The target is a DUF6916 domain-containing protein from Undibacterium.

Target sequence: MNLSAELFQDHLQTSFFIPVQPEEKLELTLNAIQIRPEDQSPYHQFSLFFLCSDELQLQQGSYLLQHSNLPDMQLFLVPVANSGQTYTYQASFTIEKSQLG

Starting nanobody, numbered sequentially along the chain: DVQLVESGGGLVQPGGSLRLSCAASGRTSSIYAMGWFRQAPGKAREFVVAIDRDGDTTDAVSLEGRFTISRDNAKNTVYLQINSLRPEDTAVYYCASTLYILYGAPAYEEFYDYWGQGTLVTVSS

Co-folded model of the target and the binder:
């Protein structure tokens, strides 16, 4: 699996799931992708922003995220905003370009 | 690296109109998007409208299309046209810009790297 912003671009506004109980999953929607310009940087840097409208609030930490069209992945999520019962979580990536294919 | 200066705020009557300006300087060729946020007294800062490098605009749905952004590329300036002003539009209006490429909703403050000092719009009751 090649982790880059391109992997996620076709999955904007789709659901990702975090298992929180054996038969319970928290639903997150991929709402935005932020990509740092890379012209001369050796790093590919981007962030994913997920919305969750659930009473369960995630603490900062590493979570298994599942998607019907992507491999399972472990992402570090940081709560960055809330509005009413909608929470926004950010996952940030810094990847050396030499490690991308 | 980017400096933003807002102007054009002031006191207006309900139903009136106002045009705010935001002049950008510095690394302006690297700006991907510019937008406007506002903060009413005692409230969190909220998104109003943004325009990206391609001229595509996004506005907050709750504002009912009363807020229009435009850009003068020669002057590195964006404008916020505010029509049909209401007392609840009273706020400090902030210009913001980002050098980051954005996909999806541009409404998050975290997307914007540079902010102006703000300009106050007061709508008399």
């Amino acid at each position: 699996m090649n982790l880059s912003a391109e992997l996620f671009q076709d999955h904007l506004q789709t659901s990702f799931f975090i298992p929180v109980q054996p038969e319970e999953k928290l639903e997150l929607t991929l709402n935005a992708i932020q990509i740092r310009p890379e012209d001369q940087s050796p790093y590919h840097q981007f962030s994913l922003f997920f919305l969750c409208s659930d009473e369960l609030q995630l603490q900062q930490g590493s979570y298994l995220l599942q998607h019907s069209n992507l491999p399972d992945m472990q992402l570090f999520l940081v709560p960055v905003a809330n509005s009413g019962q909608t929470y926004t979580y950010q996952a940030s990536f810094t990847i050396e370009k030499s490690q991308l294919g | 690296d980017v400096q933003l200066v807002e102007s054009g705020g002031g006191l207006v009557q309900p139903g009136g109109s106002l045009r705010l300006s935001c002049a950008a300087s510095g690394r302006t060729s690297s700006i991907y998007a510019m937008g406007w946020f506002r903060q009413a007294p005692g409230k969190a800062r909220e998104f109003v409208v943004a325009i990206d490098r391609d001229g595509d605009t996004t506005d907050a749905v709750s504002l009912e299309g009363r807020f229009t952004i435009s850009r003068d590329n020669a002057k590195n300036t964006v404008y916020l046209q505010i029509n049909s002003l209401r007392p609840e539009d009273t706020a400090v209006y902030y210009c913001a810009s980002t050098l980051y490429i954005l996909y999806g909703a541009p409404a998050y403050e975290e997307f914007y790297d540079y902010w102006g000092q703000g300009t106050l719009v007061t709508v008399s009751s």

All structures and binding outcomes here are computed, and none has been tested by experiment.

The first mutant is Y103→L/A105→S, in the nanobody's CDR3 loop, and its predicted affinity increases. Leucine keeps the tyrosine's contacts with target Q9, I33 and I35, along with the backbone hydrogen bond to I33. Serine preserves the backbone bond to target N31, and nanobody I101 now rests against target I35. A compact aliphatic side chain may suit the target's isoleucines, but the mutations arrive together, so neither can take the credit. Both carry forward.

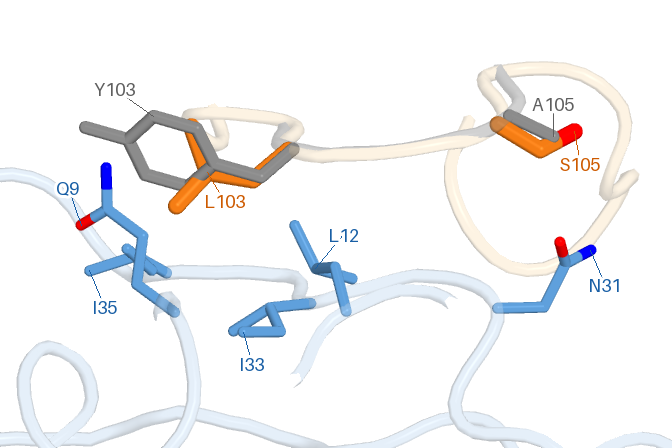
Y103→L/A105→S near target Q9, N31, I33 and I35, with old side chains in gray, new ones in orange and target residues in blue. Only one of the repeated predictions is pictured each time, with dashes for its possible hydrogen bonds; the text goes by what most predictions agree on, which may be fewer bonds.

Next comes Y100→W, also in CDR3, which leaves predicted affinity about level with the best design so far. Tryptophan covers target Q34, I35 and R36, as tyrosine does, and extends to Q45. The extra reach brings no clear benefit, so tyrosine stays.

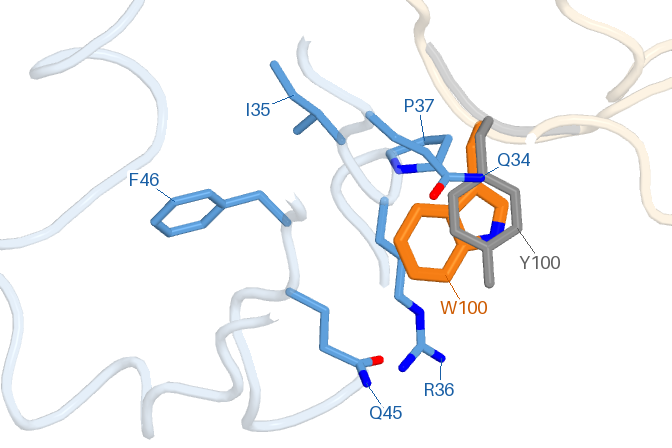
Y100→W beside target Q34, I35, R36 and Q45.

With L102→I, predicted affinity increases. Both side chains lie against target Q34, so the contacts alone don't explain the gain. Isoleucine branches close to the backbone and favors an extended chain, which may help its CDR3 neighbors at 101 and 103 pair with the target's strand. This becomes the best design so far.

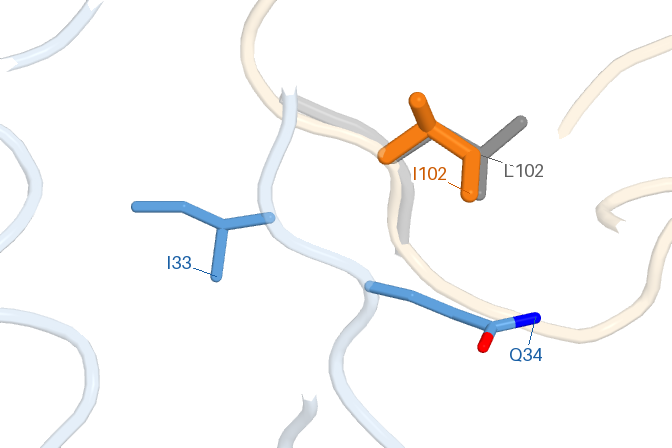
L102→I next to target I33 and Q34.

L103→I/F111→Y brings a large decrease in predicted affinity. Residue 103 keeps its backbone bond, but its side chain trades target I33 for L12. At 111, further along CDR3, tyrosine still meets target A32 and F49, but hydrogen bonds to N31 and Q34 replace the close fit against Q34. Nanobody E110 gains contacts with target A81 and T88, while I102 loses Q34 and Y108 loses its bond to N31. New hydrogen bonds are no guarantee of improvement, though either mutation could be responsible for the drop.

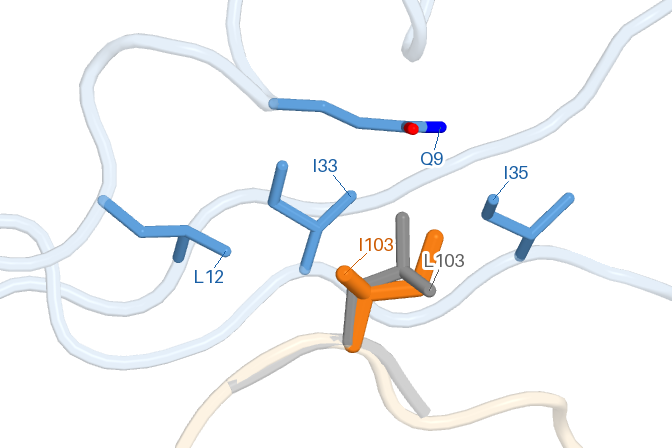
L103→I among target Q9, L12, I33 and I35.

Y100→W returns, now with I102 in place, and predicted affinity is again essentially unchanged. The tyrosine in this background touches target Q34 and R36, and tryptophan adds I35 and Q45. Nanobody I102 loses its contact with Q34, evidently at little net cost. Tyrosine is retained.

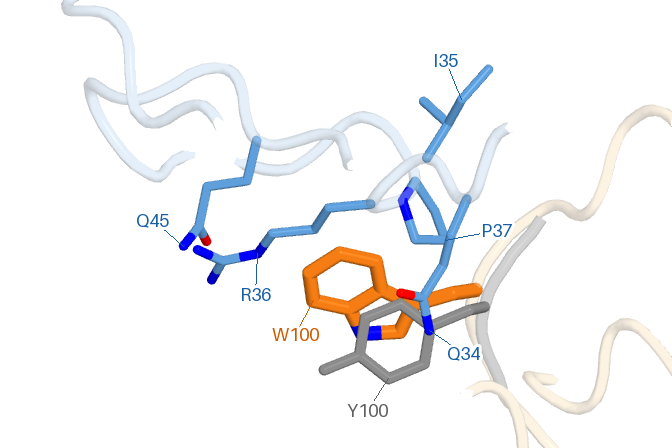
Y100→W in the I102 background, with target Q34, I35, R36 and Q45.

Predicted affinity decreases sharply with G104→M. The CDR3 glycine only grazes target L12, N31 and A32, yet with methionine there the nanobody can no longer be placed reliably on the target. There may be no room for a long side chain, or the loop may need a backbone shape that glycine adopts easily.

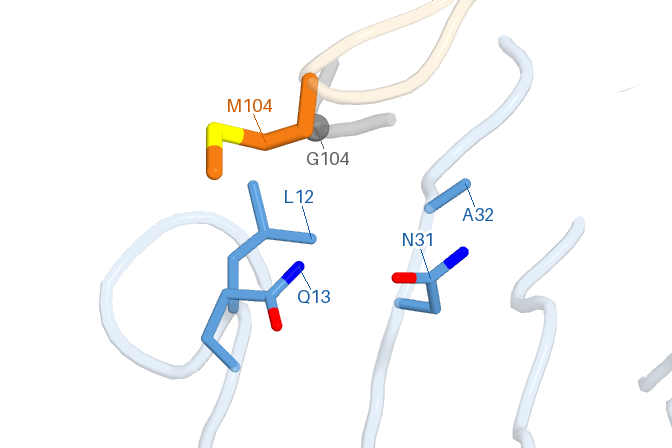
G104→M near target L12, Q13, N31 and A32.

For I101→M, predicted affinity decreases. Methionine maintains both the backbone hydrogen bond and the side-chain contact with target I35, while neighboring I102 slips off target Q34. That same contact disappears without penalty in Y100→W, so it is a weak explanation. Possibly the flexible methionine holds this stretch of loop less firmly than isoleucine.

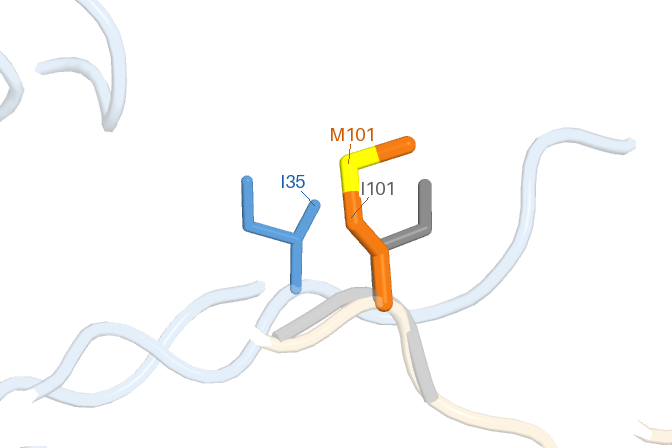
I101→M against target I35.

F111→W produces a steep decrease in predicted affinity. Tryptophan touches target A32, Q34 and F49, just as phenylalanine does, and nanobody I102 again loses Q34. The contacts say little about so large a drop, but the bigger ring may fit poorly in a space that suits phenylalanine.

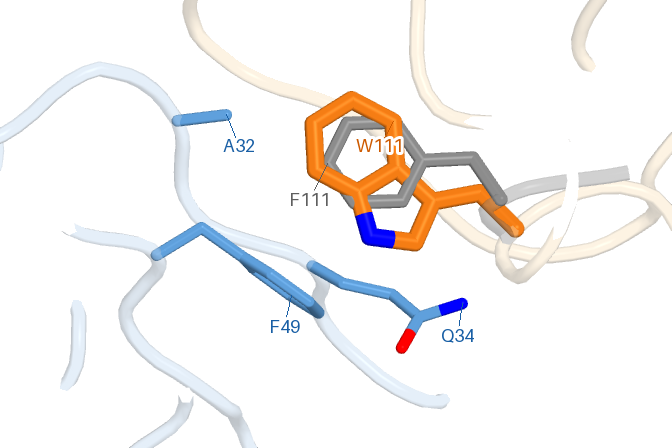
F111→W among target A32, Q34 and F49.

The mutant I102→L/L103→Y restores two starting residues, and predicted affinity decreases greatly. Leucine at 102 still touches target Q34. Tyrosine at 103 retains Q9, I35 and the backbone bond to I33, but loses the side-chain contact with I33. The result supports I102 and L103 as a pair, since S105 without them falls well short of the best design so far.

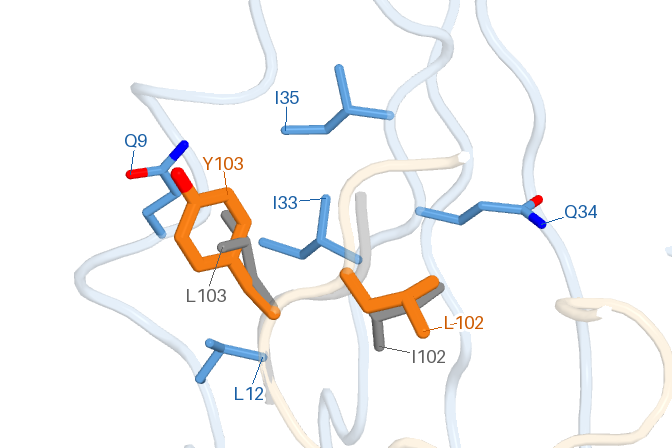
I102→L/L103→Y alongside target Q9, I33, Q34 and I35.

Under I101→M/L103→N, predicted affinity decreases steeply. No dependable binding arrangement emerges, leaving no new contacts to compare. Methionine alone at 101 is unfavorable but still docks, which suggests that asparagine adds to the damage. Its polar amide would be a poor substitute for leucine against target I33 and I35.

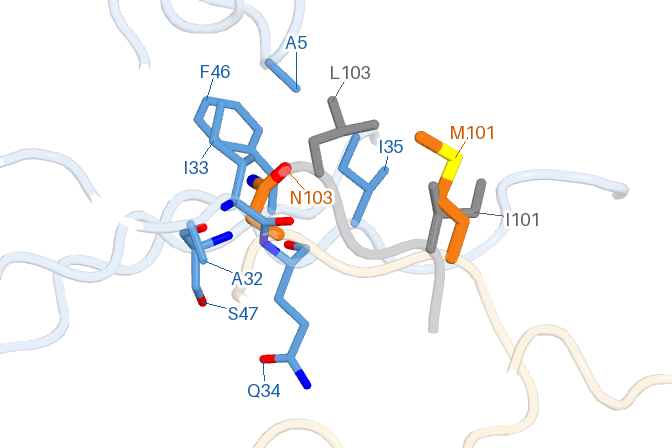
I101→M/L103→N laid onto the earlier design's pose, near target I33, Q34 and I35.

I101→Y decreases predicted affinity. Tyrosine keeps the backbone bond and side-chain contact with target I35 and also reaches P37, while nanobody I102 loses Q34. As with methionine, a larger residue without isoleucine's early branch may support the strand pairing less well, even though it touches more of the target.

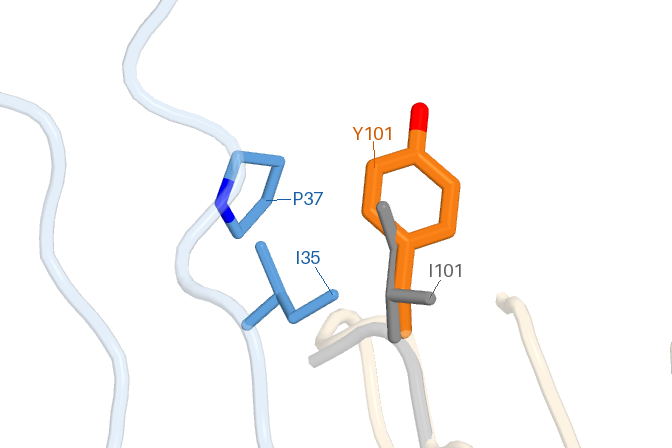
I101→Y beside target I35 and P37.

Y108→V makes little difference to predicted affinity. This CDR3 tyrosine hydrogen-bonds to target N31 and lies against N31, L51 and T88, whereas valine merely brushes N31. Those interactions look substantial but appear to be dispensable. With no gain from the swap, Y108 remains.

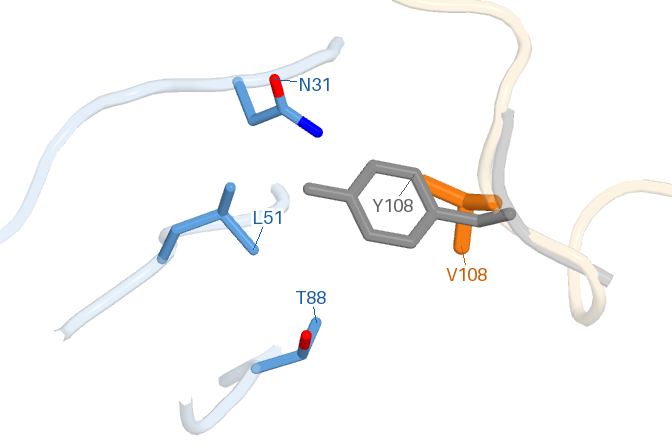
Y108→V with target N31, L51 and T88.

Pairing Y100→V/I101→V gives a large decrease in predicted affinity. Valine at 100 still meets target Q34 and R36 and adds P37, and valine at 101 keeps both kinds of contact with I35. Nanobody I102 loses Q34. The smaller side chains may cover the target less fully, but the cost cannot be divided between them.

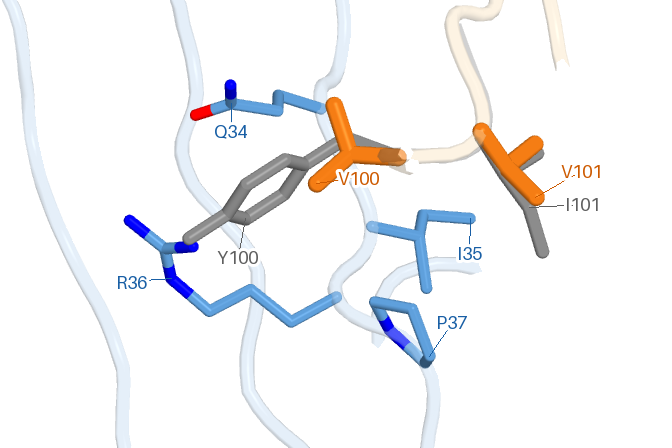
Y100→V/I101→V along target Q34, I35, R36 and P37.

With I102→T, predicted affinity decreases substantially. Threonine makes only glancing contact with target I33 and Q34, where isoleucine sits firmly against Q34. Nanobody E110 picks up target F49 and F111 gains a backbone hydrogen bond to Q34, but these do not compensate. Threonine shares isoleucine's early branch, so that shape alone is insufficient, and the position probably needs nonpolar bulk too.

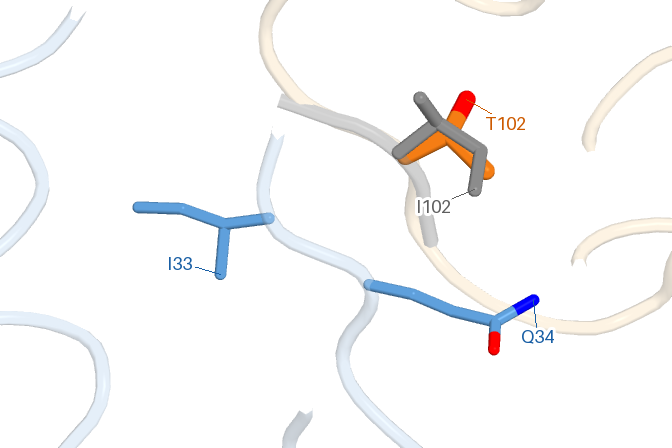
I102→T next to target I33 and Q34.

Predicted affinity holds roughly steady for Y100→H. Histidine keeps the contacts with target Q34 and R36 and adds I35. Together with the tryptophan results, this suggests that flat aromatic rings of various sizes can lie along these long polar side chains. The best design so far keeps its tyrosine.

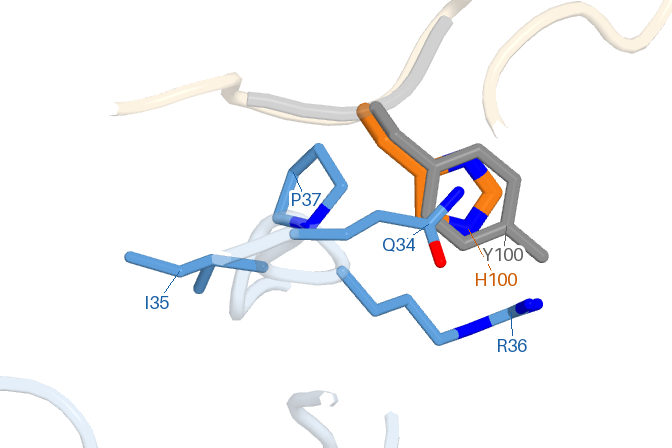
Y100→H beside target Q34, I35 and R36.

Y100→R leads to a major decrease in predicted affinity. Arginine still touches target Q34 and R36, and even hydrogen-bonds to Q34, but it places a positive charge close to that of R36. Repulsion is the likely cause of the drop. Elsewhere on the nanobody, I102 loses target Q34, Y108 loses L51 and E110 gains F49.

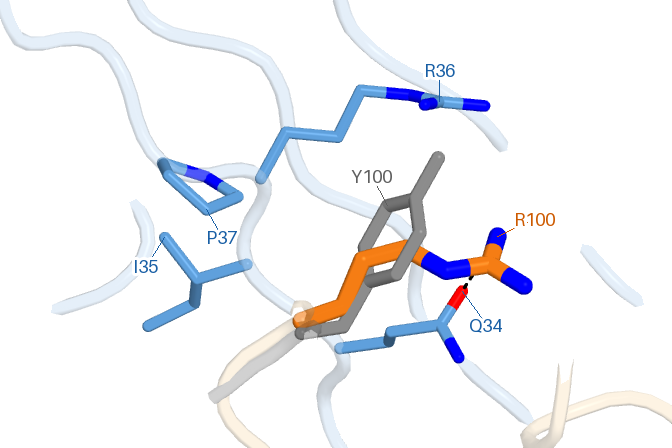
Y100→R with target Q34 and R36.

E110→G increases predicted affinity. The CDR3 glutamate only skims target Q34, V80 and A81, and glycine makes no lasting contact at all. The visible change is at nanobody Y108, which gives up target L51 and its hydrogen bond to N31 and moves against V80. Removing a charge from beside a nonpolar patch may help, as may letting the loop settle differently. The mutation is kept.

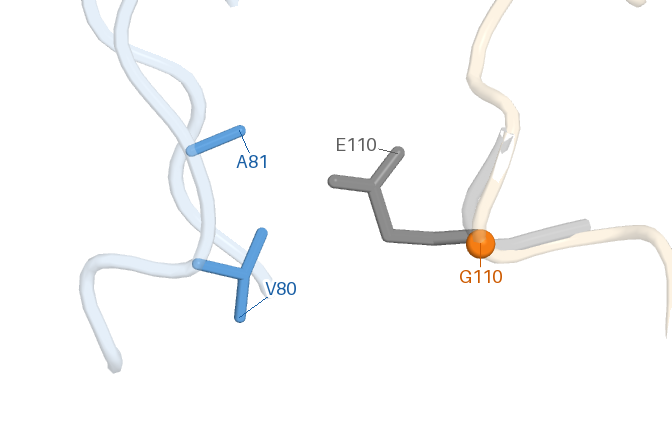
E110→G near target V80 and A81.

The best design overall combines L102→I/Y103→L/A105→S/E110→G. Its predicted affinity is far higher than that of the starting nanobody, and its interface is modelled with confidence.

Final sequence: DVQLVESGGGLVQPGGSLRLSCAASGRTSSIYAMGWFRQAPGKAREFVVAIDRDGDTTDAVSLEGRFTISRDNAKNTVYLQINSLRPEDTAVYYCASTLYIILGSPAYEGFYDYWGQGTLVTVSS

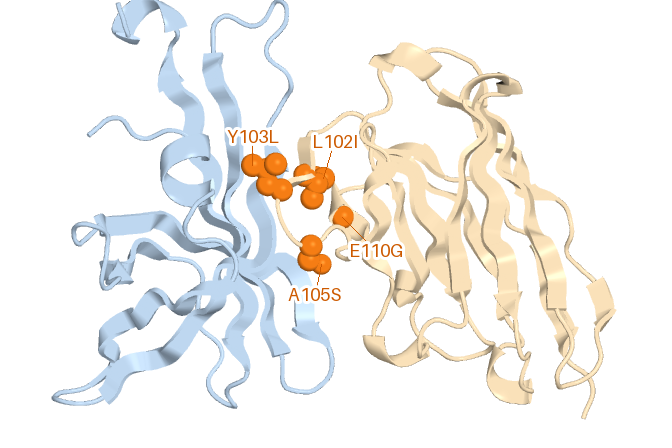
The final complex, with the target in pale blue, the nanobody in pale orange and side chains that differ from the start as orange spheres.

The predictions favor a CDR3 that runs along the target's strand from N31 to I35, with backbone hydrogen bonds from nanobody 101 to target I35, 103 to I33 and 105 to N31. The core of that stretch does best with aliphatic side chains: isoleucine at 101 against target I35, isoleucine at 102 against Q34, and leucine at 103 against Q9, I33 and I35. Glycine is favored at 104, while serine at 105 is compatible but has no separately demonstrated benefit.

Around this core, the predictions favor an aromatic ring at nanobody 100, over target Q34 and R36, and phenylalanine at 111, against A32, Q34 and F49. Glycine beats glutamate at 110. Tyrosine at 108 ends up against target F49, V80 and A81, although valine serves about as well when tested alongside E110.

The changes to avoid, on the same computed evidence, are a positive charge near target R36, methionine or tyrosine at nanobody 101, polar replacements at 102 and probably 103, and added bulk at 104 or 111. This target appears to reward a well-fitted loop more than extra contacts or side-chain hydrogen bonds.